# Fitting a helical minibinder to a DUF1659 domain

The site on this DUF1659 domain-containing protein from Tissierella poses a mixed chemical problem. A strand, a loop and a helix place oily side chains next to lysines, amides and backbone groups. A binder has to cover the nonpolar surface without leaving the polar groups stripped of water and short of partners.

Target sequence: MAIDVLKEKLTLRLEFDDGVVNGKQKVHPKTFAQIKTTADDLNLHAAAKTIASLQNRPLLKVQRIETTSLIEE

Starting design, a 92-residue minibinder: DKDEEEARRAIRIIIKLYRKILRRLAKALKKGEASEEEVEKQRAAWKDLVENAIEQVKKNPSKAGKIAKKLAKVAQALYGIPPDDEDDEDED

This is the structural model for those sequences.
């Protein structure tokens, strides 16, 4: 019996600085899902920086979110 | 004017890229790999990014090629979409 790992989806989540509202730092999240699961972190981070260069807000955080299934063979 | 021609070309490239991304999202929905809510959120994020890029091209036509390349690189990194596709092939 073996357990296969299936990468089902990959999401890139960016957090942009949205200023201070009522004395609290606000972040504006932007997500890009349905990304090819073979994308590596270097390319994802470069893409995040490129996206940020087209925005008027500073980029605070770059996150890779991966969903995998564990499947009994 | 040369800069104006470059701007029009860049906008066409950006719009073609946006349509390829929408096509990819539609496929994910059909396969059950994404919900309608996920697809709509992504369409909105890409629409915003594309609109910002087109606005920048219109404000700075001399940077039109760079802006189009930036979006193409993002699409390639995220989805594997070819970076330059000015003369569409019969894939569609």
């Amino acid at each position: 019996m073996a357990i296969d790992v299936l990468k089902e989806k990959l999401t890139l989540r960016l957090e942009f600085d949205d200023g201070v509202v009522n004395g609290k730092q606000k972040v504006h999240p932007k997500t890009f899902a349905q990304i090819k699961t073979t994308a590596d972190d270097l390319n994802l981070h470069a893409a995040a920086k490129t996206i940020a260069s087209l925005q008027n807000r500073p980029l605070l955080k770059v996150q890779r979110i991966e969903t995998t299934s564990l499947i009994e063979e | 004017d040369k800069d104006e021609e470059e701007a029009r070309r860049a906008i066409r490239i950006i719009i073609k890229l946006y349509r390829k991304i929408l096509r990819r999202l539609a496929k994910a929905l059909k396969k059950g790999e994404a919900s309608e809510e996920e697809v709509e959120k992504q369409r909105a994020a890409w629409k915003d990014l594309v609109e910002n890029a087109i606005e920048q091209v219109k404000k700075n036509p001399s940077k039109a090629g760079k802006i189009a390349k930036k979006l193409a690189k993002v699409a390639q990194a995220l989805y594997g979409i070819p970076p330059d596709d000015e003369d569409d092939e019969d894939e569609d």

Every structure and outcome here comes from computation rather than measurement.

At the outset, the binder's helix 1 and the loop after it meet target Gln34, helix 2 crosses the target strand around Phe32, and helix 3 lies along the target helix that runs through Asn43 and Leu54. All mutations are in the binder. Each variant is made from, and compared with, the best design so far, called the parent sequence.

## The rim around target Gln34

We begin with Glu33Lys, which reverses a charge in the loop after helix 1, where the glutamate's backbone hydrogen-bonds to target Gln34. Carrying this mutation, the binder is predicted to attach with about equal firmness, so the parent stays. Lys33 makes the same bond, and a contact made through the backbone probably depends little on the side chain.

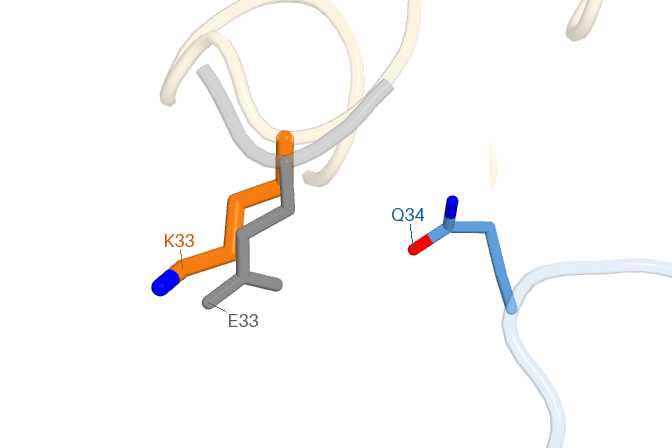
Glu33Lys beside target Gln34, with the old side chain in gray, the new one in orange and the target in blue. These views use one predicted model apiece and draw its polar contacts as dashes; the text follows the consensus of the predictions, so the two can differ.

Arg24Phe replaces a helix 1 arginine that hydrogen-bonds to the backbone of target Gln34. In the modelled complex, this change is roughly affinity-neutral and is not kept. The phenyl ring cannot make that bond, but it packs against Gln34, which may be an even trade.

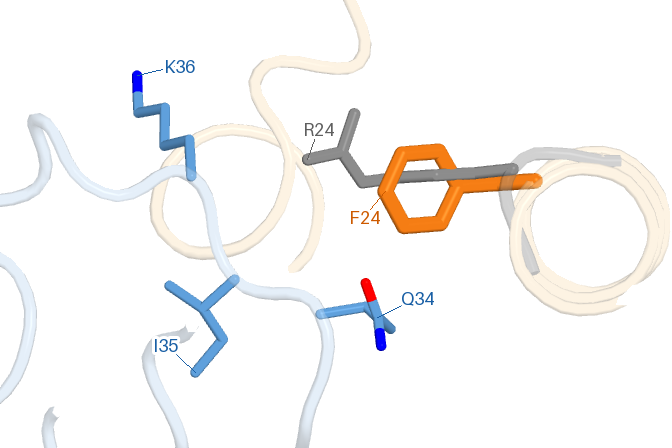
Arg24Phe with target Gln34, Ile35 and Lys36.

Next door, Leu25Met changes a residue that only grazes target Gln34. Honestly, this mutant looks like an improvement in predicted binding, and it becomes the parent sequence. Met25 has no consistent contact with the target, so the contacts do not explain the gain. The flexible methionine might help the binder's own helices settle, but that is a guess.

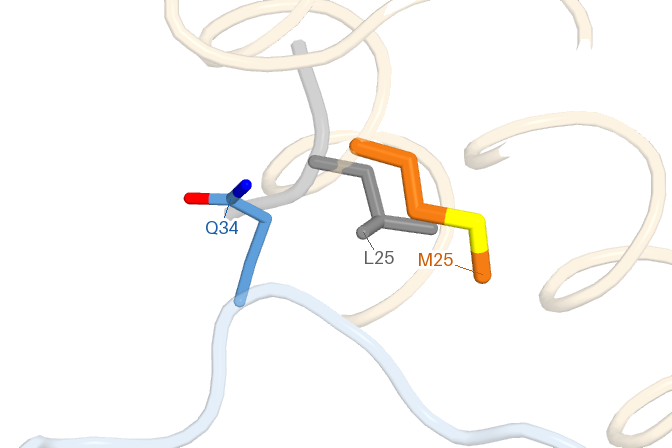
Leu25Met near target Gln34.

Glu33Asp returns to the loop residue whose backbone bonds to target Gln34, keeping the charge and shortening the side chain. Next to the parent sequence, this variant is expected to bind about equally well, and Glu33 stays. The bond survives again, which supports the idea that the main chain does the work here.

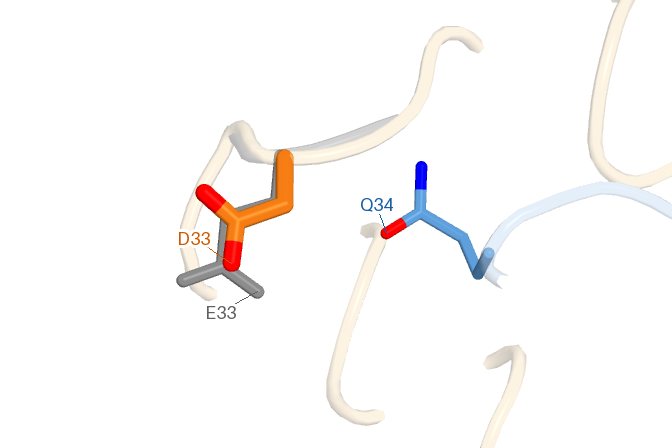
Glu33Asp beside target Gln34.

## Helix 2 across the target strand

Ala45Glu puts a longer, acidic side chain where the alanine rests against target Phe32. When it is introduced into the parent sequence, predicted binding improves, and Glu45 is carried forward.

The glutamate packs along target Lys30, forms a salt bridge with it and hydrogen-bonds to the backbone of target Thr31. Binder Gln42 also gains a bond to that backbone, Met25 now touches target Gln34, and Leu49 gains target Phe32 while losing Leu54. The likely lesson is that an alanine facing a lysine and an available stretch of backbone leaves polar partners unused. A carboxylate can reach both.

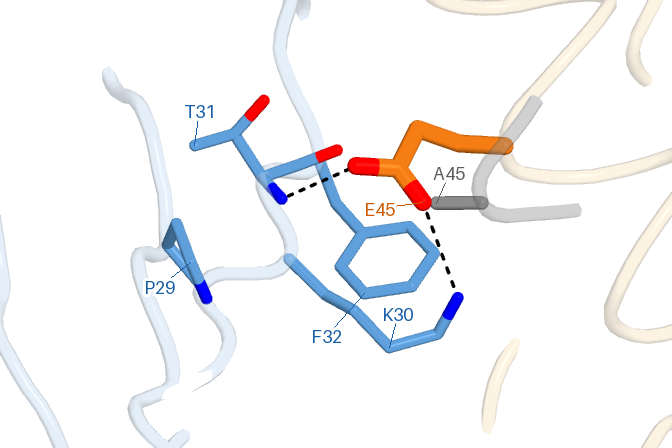
Ala45Glu with target Pro29, Lys30, Thr31 and Phe32.

## Along the target helix

The next variant combines Arg24His, Gln56Lys and Ala77Ile. Binder Arg24 and Gln56 hydrogen-bond to the backbones of target Gln34 and Leu54, respectively. Ala77, in helix 3, lies in only light contact with target Lys36, Ala39, Asn43 and Ala47. With these mutations applied, modelled binding is essentially maintained, and the parent is unchanged.

His24 keeps the bond to Gln34, Lys56 trades its hydrogen bond for packing on Leu54, and Ile77 settles against Asn43 and Ala47. Binder Lys70 meanwhile loses its contact with Leu54. Gains and losses may cancel, or each may simply be small.

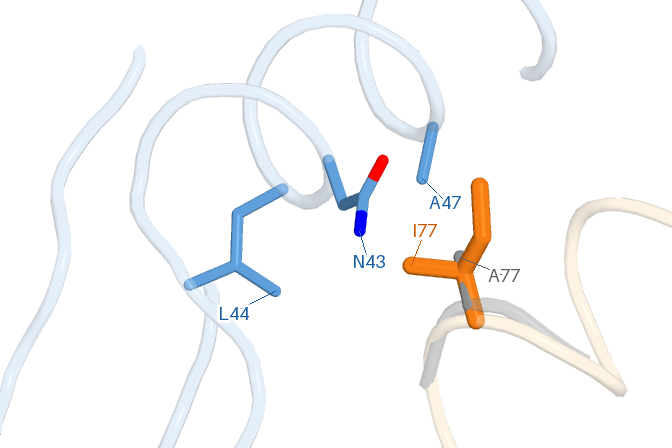
Ala77Ile, one of this variant's mutations, with target Asn43, Leu44 and Ala47.

Gln56Lys and Ala77Ile are then tried at the same starting residues together with Leu71Pro, which replaces a helix 3 leucine lying against target Leu54. Carrying these three mutations, the binder is predicted to attach more firmly, and all three enter the parent sequence.

Ile77 now reaches target Leu44 as well as Asn43 and Ala47. Lys56 and Pro71 both pack on target Leu54, joined by binder Leu49 and Asn52, and Glu45 gains target Phe32. At the other end of the interface, binder Met25 and Ala28 lose target Gln34, and binder Glu38 loses its salt bridge to target Lys9.

Fuller coverage of nonpolar surface plausibly outweighs those losses. Proline lacks the backbone NH that a helix normally uses, so it may alter how helix 3 sits. It cannot take sole credit, however, because this variant also differs from the previous one at position 24, and the mutations may act together.

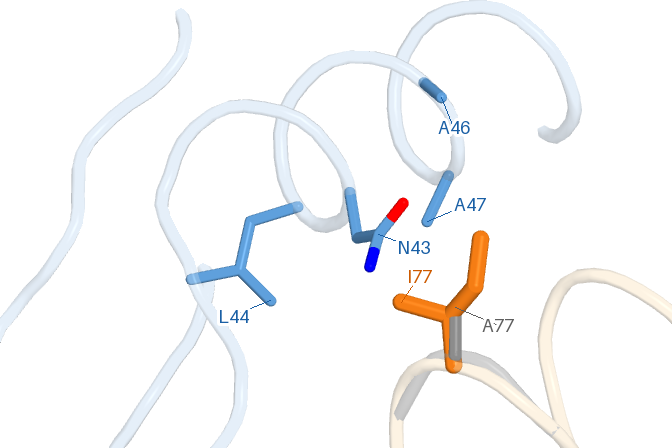
Ala77Ile, one of this variant's mutations, with target Asn43, Leu44, Ala46 and Ala47.

Lys56Leu removes the charge from the helix 2 residue that now lies against target Leu54. For the complex, this is computed to be an affinity-neutral change, so Lys56 remains. Leucine packs on the same residue, suggesting that the hydrocarbon stem of lysine already supplies what this contact needs.

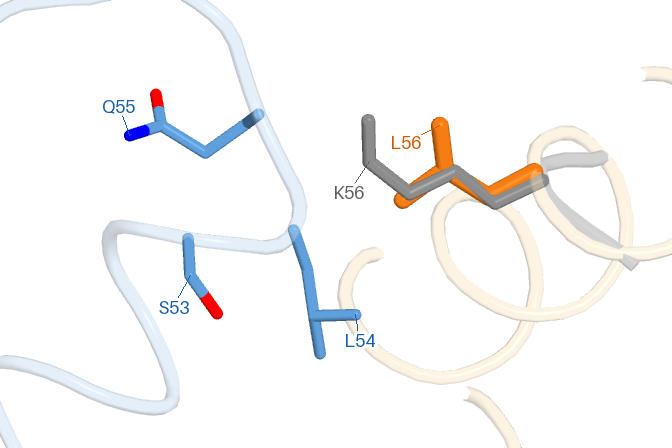
Lys56Leu with target Ser53, Leu54 and Gln55.

## Helix 3 and the neighboring rim

Arg24Lys keeps a positive charge at the position that hydrogen-bonds to the backbone of target Gln34. The mutant looks like a wash in predicted binding and is set aside. Lys24 only brushes Gln34, and the backbone bond from binder Glu33 disappears as well. Since both bonds can go without a clear cost, this rim probably contributes little.

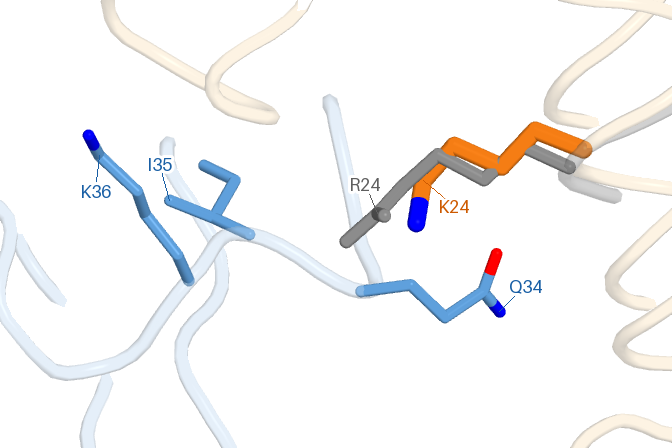
Arg24Lys with target Gln34, Ile35 and Lys36.

Lys41Thr, Ile77Met and Leu78Val come as a group. Lys41, in helix 2, skims target Thr31, while Ile77 covers target Asn43, Leu44 and Ala47. Leu78 packs on target Phe32 and Ile35 and makes a backbone-to-backbone hydrogen bond with Lys36. Next to the parent sequence, this variant is predicted to bind worse, and it is dropped.

Thr41 remains marginal, and Met77 exchanges target Leu44 for Ala46. The shorter Val78 keeps Ile35 and the backbone bond but no longer reaches Phe32. Binder Glu38 regains its salt bridge to target Lys9, evidently without making up the difference. Thinner hydrophobic packing is the likely cause, though no single mutation can be blamed.

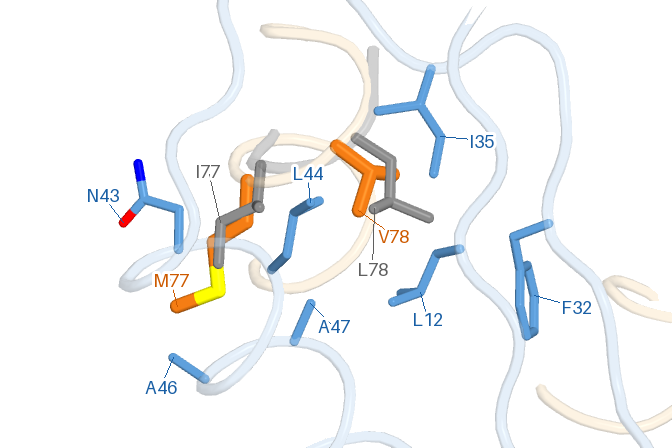
Ile77Met and Leu78Val with target Leu12, Phe32, Ile35, Asn43, Leu44, Ala46 and Ala47.

Another variant brings together Asn52Met, Val74Ala and Ile77Lys. In the parent, Asn52 touches target Leu54, Val74 sits on target Thr50 and Ile51, and Ile77 lies over target Asn43, Leu44 and Ala47. When these mutations are introduced, predicted binding is greatly weakened, so none is kept.

Met52 shifts to target Gln55, Ala74 touches Ala47 and Thr50 but misses Ile51, and Lys77 gives up the target helix for a glancing contact with Lys36. The changes spread: binder Leu49 loses Ile51, Lys56 loses Leu54 and Glu45 loses Phe32, although some new contacts form around the edges. Shrinking one nonpolar side chain and charging another probably loosens helix 3, but the individual shares are unknown.

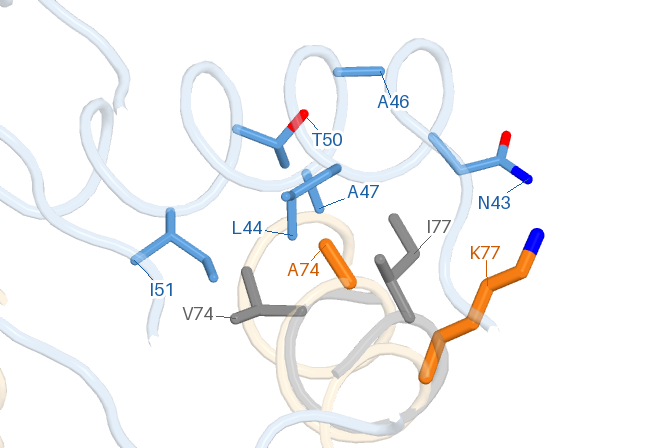
Ile77Lys and Val74Ala with target Asn43, Leu44, Ala46, Ala47, Thr50 and Ile51.

Glu38Gln neutralizes a helix 2 residue that, in the current parent, only grazes target Ala33 and Gln34. With it applied, binding is presumably maintained, judging by the prediction, and the parent stands. Gln38 makes faint contact with target Lys9. The salt bridge from position 38 is already absent in the parent, so the charge probably has little to do.

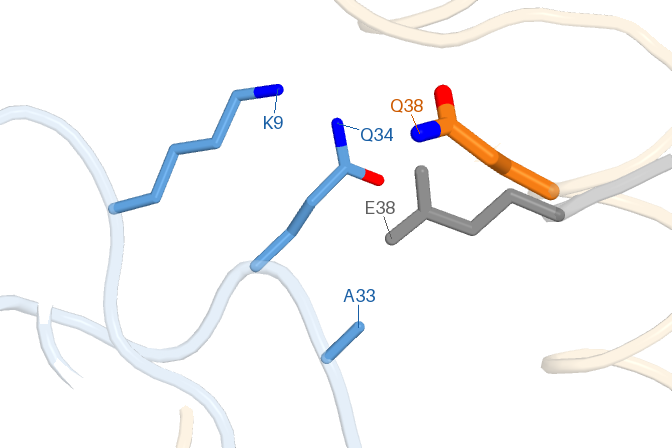
Glu38Gln with target Lys9, Ala33 and Gln34.

Leu78Arg changes just the residue that packs on target Phe32 and Ile35 and pairs its backbone with Lys36. Carrying this mutation, the binder is expected to attach far less firmly, and Leu78 is retained.

Arg78 hydrogen-bonds to target Gln34 and packs on Gln34 and Ile35, but both the Phe32 contact and the backbone pairing are gone. Binder Leu49 also loses Phe32, Pro71 loses Leu54 and Ile77 loses Leu44. A charged guanidinium group is costly to bury, so it likely turns toward polar company and leaves the hydrophobic patch poorly filled. Because this mutation stands alone, it shows directly how sensitive position 78 is.

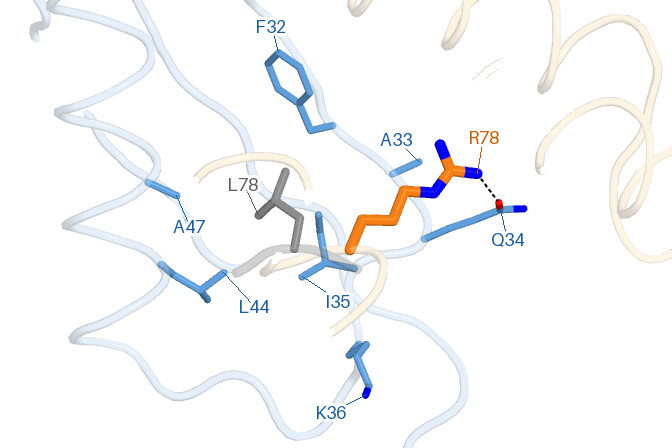
Leu78Arg with target Phe32, Ala33, Gln34, Ile35, Lys36, Leu44 and Ala47.

## The binder's loops and the edge of helix 2

Ala34Gln lengthens a binder loop residue that lightly touches the target's own Gln34. In the modelled complex, the change is about neutral for affinity and is not adopted. The new glutamine does pack against the target's glutamine, but such contact between polar side chains probably buries little that matters.

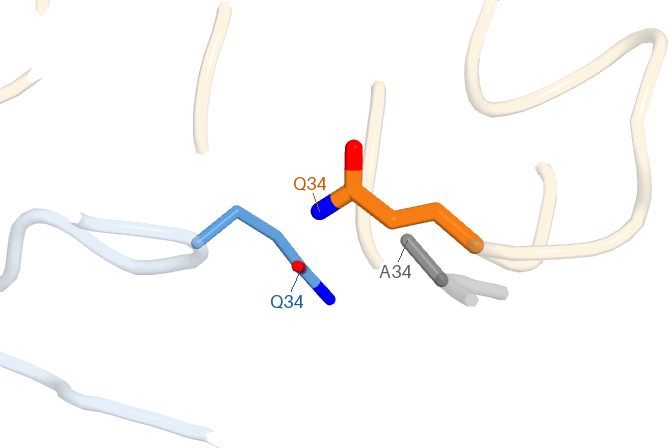
Binder mutation Ala34Gln beside target Gln34.

Lys41Glu reverses the charge of the helix 2 residue that skims target Thr31. Honestly, the prediction makes this mutant look like a wash, and Lys41 stays. Glu41 finds no lasting partner on the target, while the salt bridge from binder Glu38 to target Lys9 returns without clear benefit. Unlike Glu45, this carboxylate seems to have nothing useful within reach.

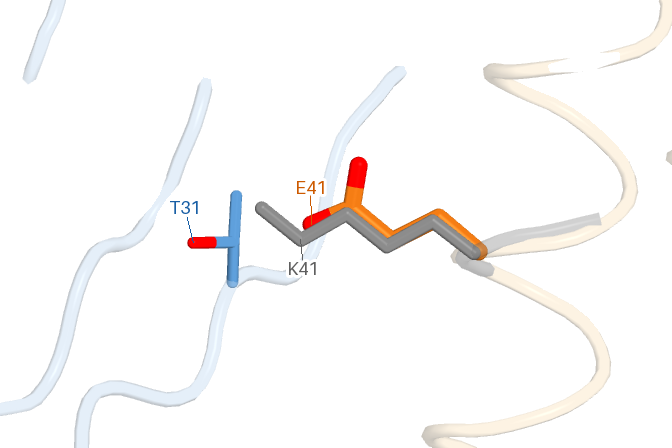
Lys41Glu near target Thr31.

Gly80Lys adds a side chain in the loop after helix 3, where glycine makes only slight contact with target Lys36. Next to the parent sequence, this variant is computed to bind about equally well, so it is not carried forward. Lys80 packs against Lys36, and binder Arg24 now lies near that same positive charge. Repulsion may offset the added contact, or both may be too weak to matter.

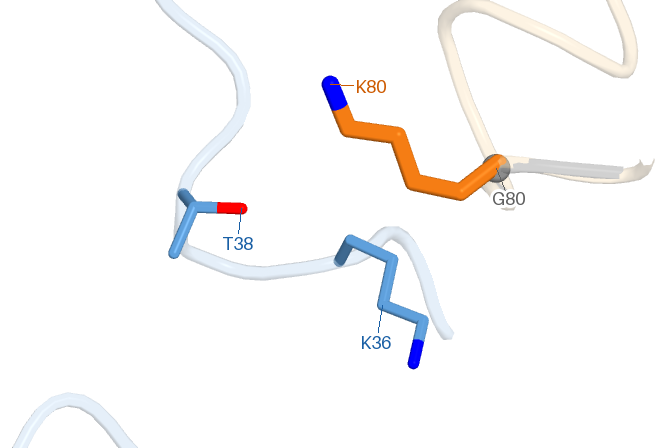
Gly80Lys with target Lys36 and Thr38.

## The whole interface

The best design carries Leu25Met, Ala45Glu, Gln56Lys, Leu71Pro and Ala77Ile. It is predicted to bind far better than the starting design, with a confidently modelled interface.

Final sequence: DKDEEEARRAIRIIIKLYRKILRRMAKALKKGEASEEEVEKQRAEWKDLVENAIEKVKKNPSKAGKIAKKPAKVAQILYGIPPDDEDDEDED

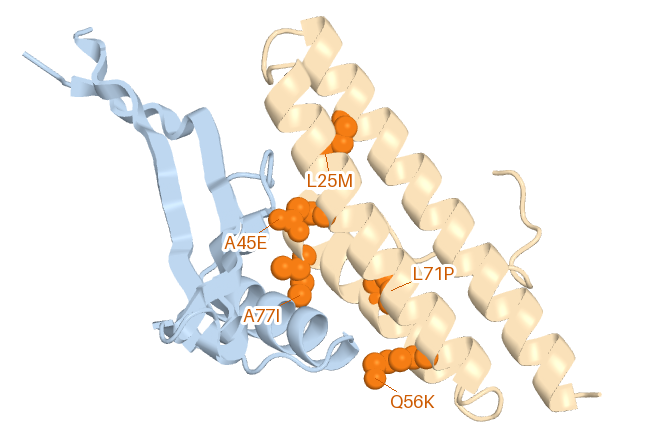
The final complex, with the target in pale blue, the binder in pale orange and the side chains that differ from the start as orange spheres.

The predictions favor a continuous nonpolar surface on binder helices 2 and 3. Trp46, Leu49 and Leu78 surround target Phe32, Leu78 and Tyr79 cover target Ile35, and Val74 and Ile77 follow the target helix. Position 78 appears to need a leucine-sized hydrophobe that reaches Phe32 and preserves the backbone bond to target Lys36. Branched hydrophobes seem to suit positions 74 and 77, though that evidence comes from combined mutations. Target Leu54 is covered by Leu49, Asn52, Ala53, Lys56, Lys70 and Pro71, with lysine and leucine serving alike at position 56.

Along the strand, the predictions favor polar groups with definite partners: acids at binder positions 45 and 48 for target Lys30, and Gln42 for the backbone of target Thr31 and Ala33. The substitutions tried singly at binder positions 24, 33, 34, 38, 41 and 80 make little predicted difference. What the predictions disfavor most clearly is arginine at position 78, and more tentatively a charge at 77 or smaller side chains at 74 and 78.